# Substitutions in a minibinder against a DNA packaging protein

The target was a DNA packaging protein, possibly a single domain of it. Its site was a mostly helical surface, with aliphatic and aromatic side chains alongside several acidic ones.

Target sequence: MIISIEEGRNALRVDGDYNDDIIKPLIESIPEYLYLTTGHDWDDGKETHPLAKTTAKFVLQLWFDPQTDDSIRLKRTIDGLLVSLTALGRTQNG

Starting minibinder, 81 residues: SQAKREARLARFLRLIGEGFVAKAEALVEVGDPESIRQAFQVLRFLLESGEEIAEKVGSPEAAERFRRLKSAIEEAYLANQ

In silico complex, binder last:
């Protein structure tokens, strides 16, 4: 898991477990998403890289509320972070 | 490998689908026209995301399935307005 449910709730500024039916599966899907989009496993049992955590929080924000005025800019930011993670993943396997 | 990427794609789609369907179900339960429109937009976004990821992992069959389902949902929604 890249971020915890509590980190996810904090990133979305929601309280309690009311949205957990939505948030939990989205959080659980993020390691697969990062693997598929960067070619590297960011949830490999080691301490999670801070850039992977930041990316996961932005991804969760986009997925939880994709119809905001800022969704296009957020998607572009996420895509840039995925490029950075791809480059980072190549160097960490050396 | 391509087989490993497709297995990870299937797991991703199951999990992200669970979250997006839960969101759409909550909106449908509210039931007013705006909430129904938002539920449709949530499902369309899910299918667009699935198509994008399927293309990135080199699965054109999965990408085509997402495109067809998106078109079918769009057609059904527009026909019922």
């Amino acid at each position: 898991m890249i971020i915890s449910i509590e980190e996810g709730r904090n990133a979305l500024r929601v309280d309690g477990d009311y949205n957990d039916d939505i948030i939990k599966p989205l959080i659980e899907s993020i390691p697969e998403y990062l693997y598929l989009t960067t070619g590297h496993d960011w949830d490999d049992g080691k301490e999670t890289h801070p850039l992977a955590k930041t990316t996961a929080k932005f991804v969760l924000q986009l997925w939880f509320d994709p119809q905001t005025d800022d969704s296009i800019r957020l998607k572009r930011t996420i895509d840039g972070l995925l490029v950075s993670l791809t480059a980072l993943g190549r160097t960490q396997n050396g | 490998s391509q087989a490993k990427r497709e297995a990870r794609l299937a797991r991703f789609l199951r999990l992200i689908g669970e979250g997006f369907v839960a969101k759409a179900e909550a909106l449908v339960e509210v039931g007013d026209p705006e909430s129904i429109r938002q539920a449709f937009q949530v499902l369309r976004f899910l299918l667009e995301s699935g198509e994008e990821i399927a293309e990135k992992v080199g699965s054109p069959e999965a990408a085509e399935r997402f495109r067809r389902l998106k078109s079918a949902i769009e057609e059904a929604y527009l026909a019922n307005q």

Nothing here was measured: the structures were predicted, and every binding outcome was inferred from them. The binder met the target through its first two helices. Each design was built on and compared with the best so far, called the template, and all substitutions were in the binder.

## Design 1: p.Leu46Pro

Leu46, in binder helix 2, had no steady target contact. Proline here was predicted to weaken binding greatly. Pro46 reached target Trp63, but binder Ile16 lost that residue, and binder Phe12 lost target Tyr33 and Leu36. In these surroundings, proline may have distorted helix 2 enough to unseat helix 1.

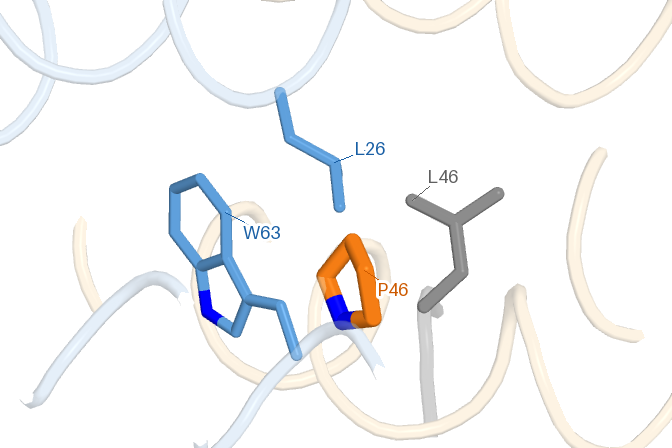
p.Leu46Pro near target Leu26 and Trp63, with the old side chain gray, the new one orange and target residues blue. Dashes in these pictures mark polar contacts in a single prediction; the text follows the consensus of the predictions, so the two can differ.

## Design 2: p.Arg11Tyr and p.Phe12Glu

In helix 1, binder Arg11 formed a salt bridge with target Glu32, while binder Phe12 lay against target Ser29, Glu32, Tyr33, Leu36 and Trp63. The predicted effect was strongly negative. No reliable binding arrangement emerged. Putting a carboxylate into a largely hydrophobic patch was probably costly, though the lost salt bridge could also have mattered.

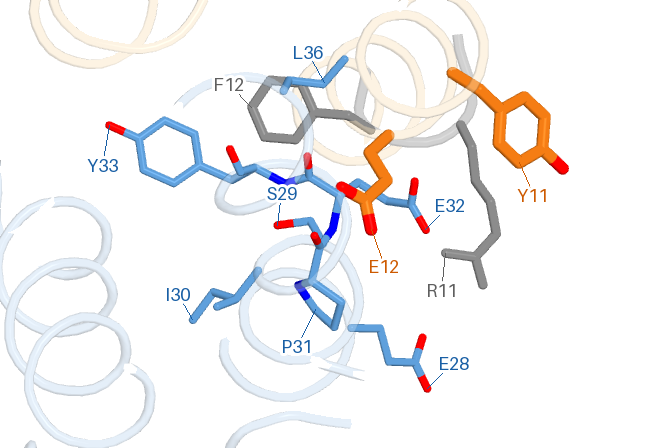
p.Phe12Glu and p.Arg11Tyr overlaid on the template's pose, near target Ser29, Glu32, Tyr33 and Leu36.

## Design 3: p.Glu18Asp and p.Phe20Tyr

Binder Glu18 touched target Pro25, and its helix 1 neighbor Phe20 touched target Leu26 and Trp63. Predicted affinity was lower with this pair. Those contacts survived, and Tyr20 even added a hydrogen bond to the target's Trp63 backbone, so the contacts did not explain the decline.

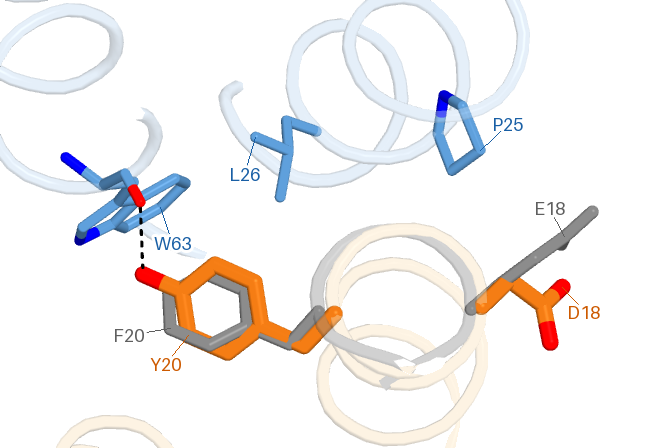
p.Phe20Tyr and p.Glu18Asp beside target Pro25, Leu26 and Trp63.

## Design 4: p.Arg8Ile

Arg8, in binder helix 1, rested on target Tyr35 and formed a salt bridge with target Glu32. Isoleucine left predicted binding about the same, and the template stayed. Ile8 touched both residues plus target Leu36, which binder Leu9 released. Nonpolar packing may have offset the missing charge pair.

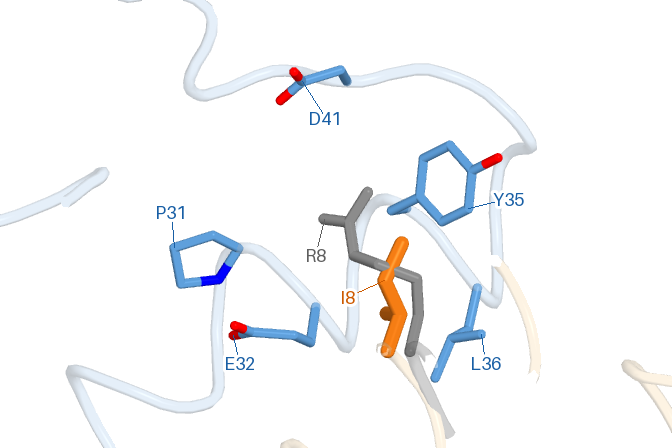
p.Arg8Ile with target Glu32, Tyr35 and Leu36.

## Design 5: p.Arg8Tyr and p.Ala22Glu

Binder Arg8, the partner of target Glu32 and Tyr35, changed together with Ala22, which sat farther along helix 1 against target Asp21 and Ile22. The combination was computed to be highly unfavorable. Tyr8 touched the same residues as Ile8 had, while Glu22 placed a negative charge near target Asp21. Repulsion was a plausible cause, although it was not tested alone.

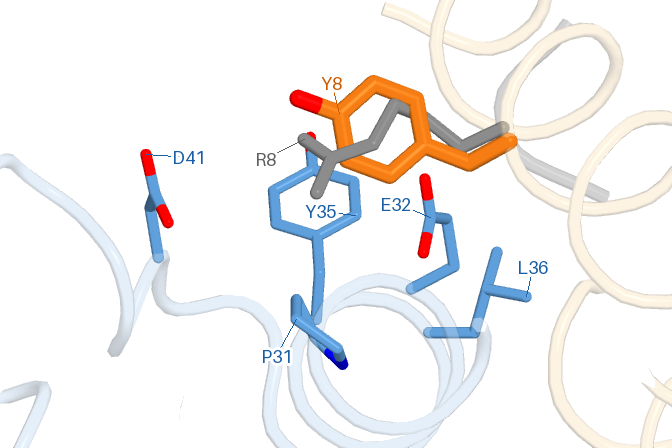
p.Arg8Tyr among target Glu32, Tyr35 and Leu36.

## Design 6: p.Lys23Arg and p.Ile53Met

Lys23, in binder helix 1, touched target Ile22 and Phe64 and hydrogen-bonded to the latter's backbone. Ile53, in helix 2, met target Tyr33 and Leu36. The predicted effect was neutral, and neither substitution was kept. Arg23 reproduced lysine's contacts, and Met53 only added target Thr37, suggesting that similar side chains could do the same jobs.

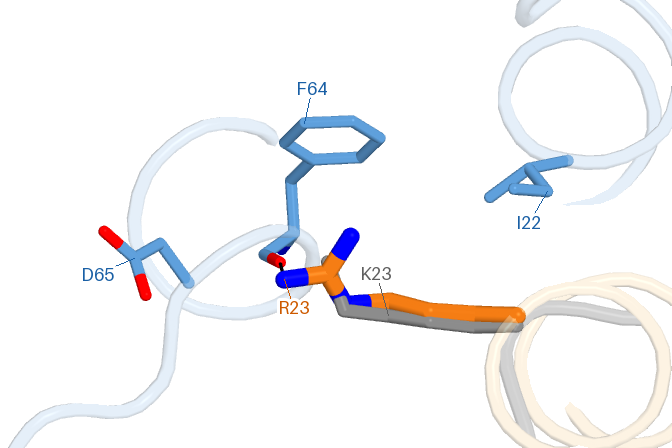
p.Lys23Arg next to target Ile22, Phe64 and Asp65.

## Design 7: p.Arg8Asn and p.Phe45Val

Phe45, in binder helix 2, covered target Leu62, Trp63 and Pro66, while binder Arg8 engaged target Glu32 and Tyr35. Replacing both was predicted to weaken binding. Asn8 touched target Tyr35 and Leu36 without a salt bridge, and Val45 reached only target Pro66. Since design 4 had tolerated losing that bridge, reduced coverage at position 45 seemed the likelier cause.

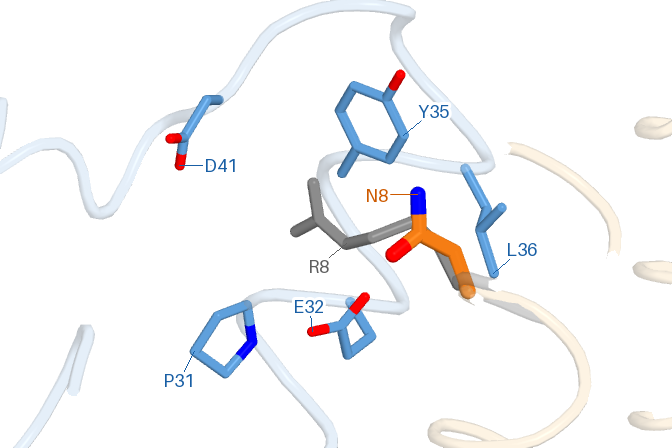
p.Arg8Asn near target Glu32, Tyr35 and Leu36.

## Design 8: p.Arg8Asn, p.Arg11Val and p.Lys23Val

Binder Arg8 and Arg11 both paired with target Glu32, and binder Lys23 bonded to the backbone of target Phe64. This design was predicted to bind far worse. The binder could not be placed with confidence. Removing three positive charges from helix 1 may have left it poorly matched to the acidic site.

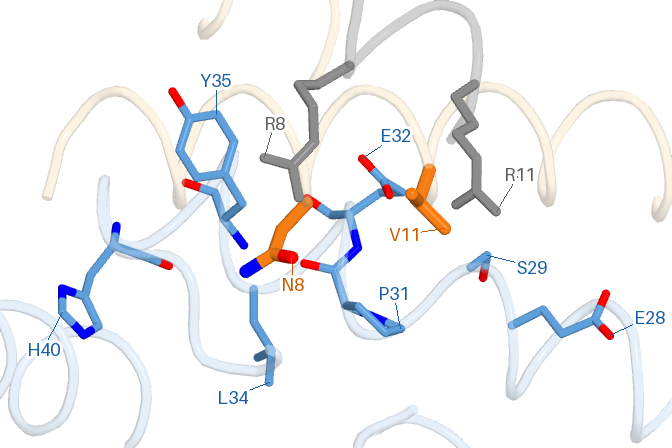
p.Arg8Asn and p.Arg11Val superimposed on the template's pose, by target Glu28, Glu32 and Tyr35.

## Design 9: p.Lys4Ile and p.Glu18Trp

Along binder helix 1, Lys4 leaned on target Tyr35, and Glu18 on target Pro25. The predicted effect was negative. Ile4 only grazed the tyrosine, whereas Trp18 kept the proline contact without finding another partner. Shorter reach at position 4 or an exposed ring at position 18 could have contributed.

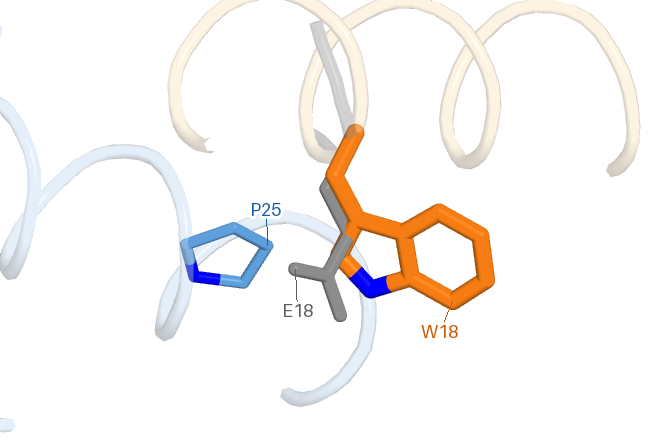
p.Glu18Trp beside target Pro25.

## Design 10: p.Lys23Val

Binder Lys23, which spanned target Ile22 and Phe64, was now replaced alone. Valine was computed to be unfavorable. It touched target Asp21 and Ile22, and the binder shifted. Helix 2 gained contacts, but binder Leu15 lost target Glu28 and Ser29, and binder Ile16 lost target Trp63. A short, branched side chain probably could not stand in for a long, flexible one.

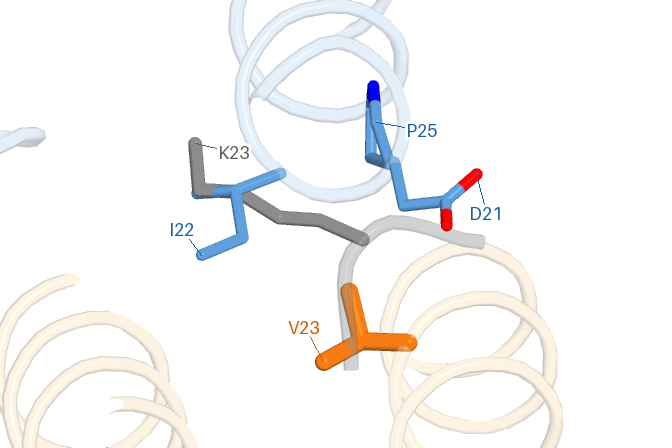
p.Lys23Val near target Asp21, Ile22 and Pro25, with the old binder overlaid on the new pose.

## Design 11: p.Arg5Glu, p.Gly19Phe and p.Phe45Tyr

In helix 1, binder Arg5 skimmed target Tyr35 and Leu36, and binder Gly19 lay just within reach of target Asp21, Ile22, Pro25 and Leu26. Binder Phe45 covered target Leu62, Trp63 and Pro66. Predicted affinity was much lower. With no dependable pose, the reason remained uncertain, though a ring in place of glycine may have crowded the target helix.

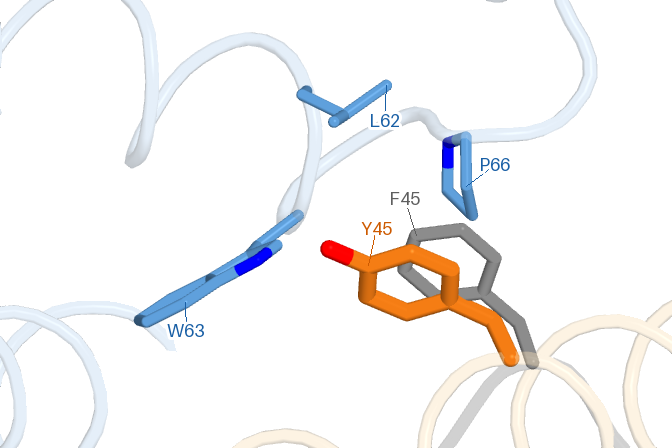
p.Phe45Tyr placed on the template's pose, beside target Leu62, Trp63 and Pro66.

## Design 12: p.Ile53Pro

Ile53 joined binder helix 2 to target Tyr33 and Leu36. Proline made little difference to predicted affinity and was not adopted. Pro53 had no consistent partner, binder Phe20 lost target Leu26, and binder Phe45 lost target Leu62 and Trp63. The contacts gave no explanation for this tolerance.

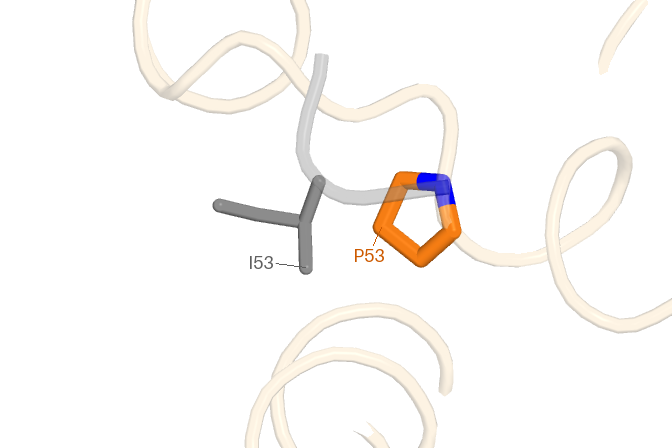
p.Ile53Pro with the old binder overlaid on the new pose and no target residue close enough to draw.

## Design 13: p.Arg5Val and p.Leu15Ile

In helix 1, binder Arg5 brushed target Tyr35 and Leu36, while binder Leu15 sat against target Glu28 and Ser29. The pair was predicted to strengthen binding, and both entered the template.

Val5 remained peripheral, while Ile15 kept leucine's partners and added target Pro25. Binder Ile16 gained target Ser29, although binder Ala22 lost target Ile22. Isoleucine's branching may have fitted the target helix better, but neither substitution was tested separately.

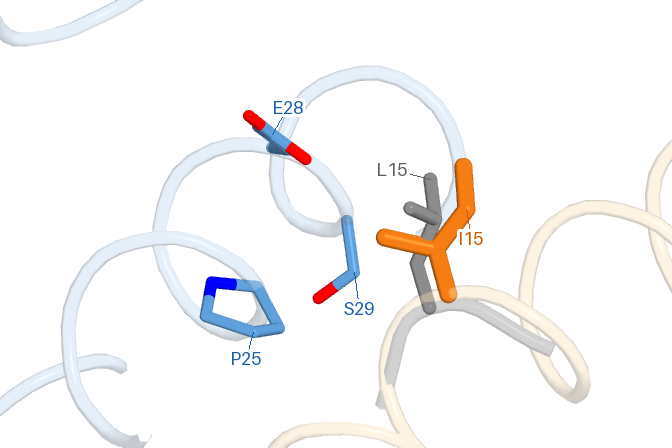
p.Leu15Ile against target Pro25, Glu28 and Ser29.

## Design 14: p.Val42His, p.Phe45Asn and p.Leu46Pro

In binder helix 2, Val42 and Leu46 lacked stable target contacts, while Phe45 lay over target Leu62, Trp63 and Pro66. The predicted effect was positive, and all three substitutions were carried forward.

The binder settled into a shifted pose. His42 touched target Ile22 and Phe64 and hydrogen-bonded to the Phe64 backbone. Asn45 bonded to the backbone of target Trp63 and Asp65, and Pro46 rested on target Leu26 and Trp63. Binder Arg8 gained a salt bridge to target Asp41, while binder Phe12 and Ile16 lost some packing.

Proline alone had been computed to be very unfavorable in design 1. Here its polar neighbors may have secured a different fit by bonding to the target's exposed backbone.

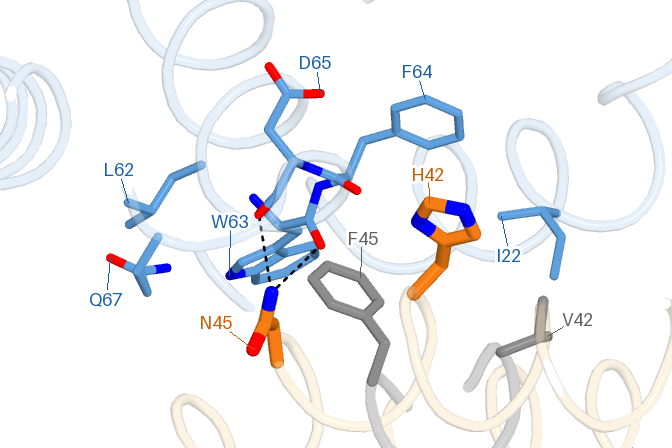
p.Phe45Asn and p.Val42His near target Ile22, Trp63, Phe64 and Asp65, with the old binder overlaid on the new pose.

## Design 15: p.Lys23Met

In the new template, binder Lys23 touched target Asp21 and Ile22, forming a salt bridge with the aspartate. Methionine was predicted to bind about equally well, so lysine stayed. Met23 retained only target Ile22, which binder Leu43 lost. Alongside the arginine and valine results, this suggested that length mattered more than charge, although the templates differed.

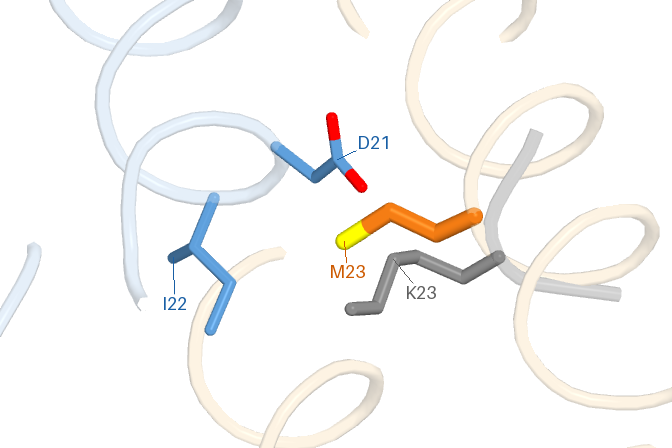
p.Lys23Met beside target Asp21 and Ile22.

## Design 16: p.Leu9Gly

Leu9, in binder helix 1, lay against target Leu36. Predicted affinity was higher with glycine, which joined the template.

Gly9 scarcely reached that leucine, but binder Lys4 gained target Tyr35, and binder Arg8 gained packing against target Glu32 and a hydrogen bond to the backbone of target Pro31. Some helix 2 contacts disappeared, including the bond from binder Asn45 to target Trp63. Glycine usually destabilizes helices, but removing bulk may have let this end of helix 1 sit more snugly.

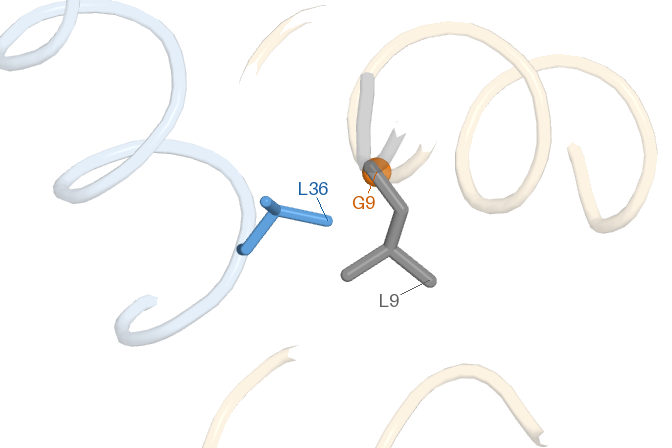
p.Leu9Gly opposite target Leu36.

## Design 17: p.His42Phe and p.Asn45Tyr

From helix 2, binder His42 and Asn45 hydrogen-bonded to the backbone of target Phe64 and Leu62, respectively. Their replacement was predicted to weaken binding sharply, and the template was retained.

Both rings packed against the target, and Tyr45 bonded to target Ser71. However, both backbone bonds vanished, as did the salt bridge from binder Glu48 to target Lys75. In this pose, aromatic packing apparently could not make up for those polar interactions.

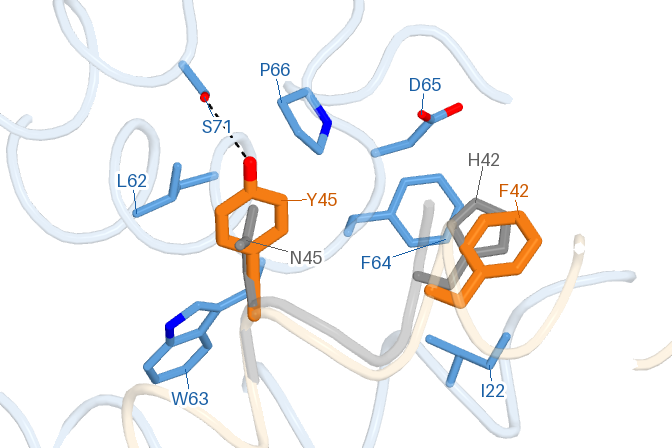
p.Asn45Tyr and p.His42Phe among target Ile22, Leu62, Trp63, Phe64 and Ser71.

## The final design

Design 16 was the best overall and was predicted to bind far better than the start, with a confidently modelled interface. It carried p.Arg5Val, p.Leu9Gly, p.Leu15Ile, p.Val42His, p.Phe45Asn and p.Leu46Pro.

Final sequence: SQAKVEARGARFLRIIGEGFVAKAEALVEVGDPESIRQAFQHLRNPLESGEEIAEKVGSPEAAERFRRLKSAIEEAYLANQ

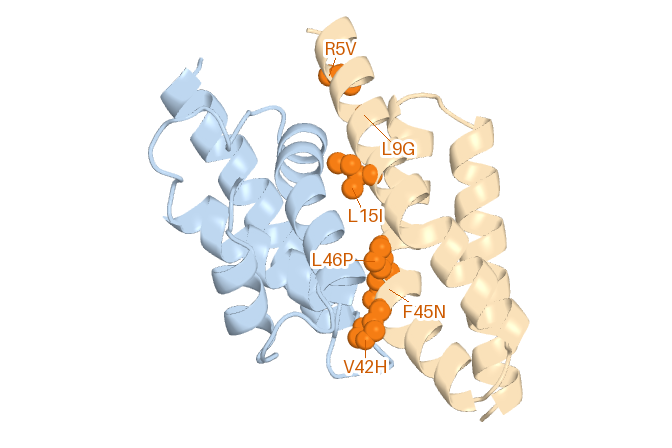
The final complex, with the target pale blue, the binder pale orange and side chains that differ from the start as orange spheres.

## What this target wanted from a binder

The predictions favored a hydrophobic center. Binder Phe12 covered target Tyr33, Leu36 and Trp63, while binder Ile15 and Phe20 flanked target Pro25. Around them, binder Arg8, Arg11 and Lys23 met the target's acidic residues. Position 8 tolerated isoleucine and position 23 tolerated long side chains, so neither charge appeared essential alone. Position 9 did better with glycine than leucine, and position 53 was permissive.

In helix 2, the predictions favored polar side chains at binder positions 42 and 45 that could bond to the target backbone from Leu62 to Phe64. Histidine and asparagine did this as a set with Pro46.

The predictions argued against introducing Pro46 alone, putting valine at position 23, or exchanging the polar pair for phenylalanine and tyrosine. On the less direct evidence of combined substitutions, they also disfavored acidic residues at binder positions 12 and 22, bulk at position 19, and removing the positive charges at positions 8, 11 and 23 together.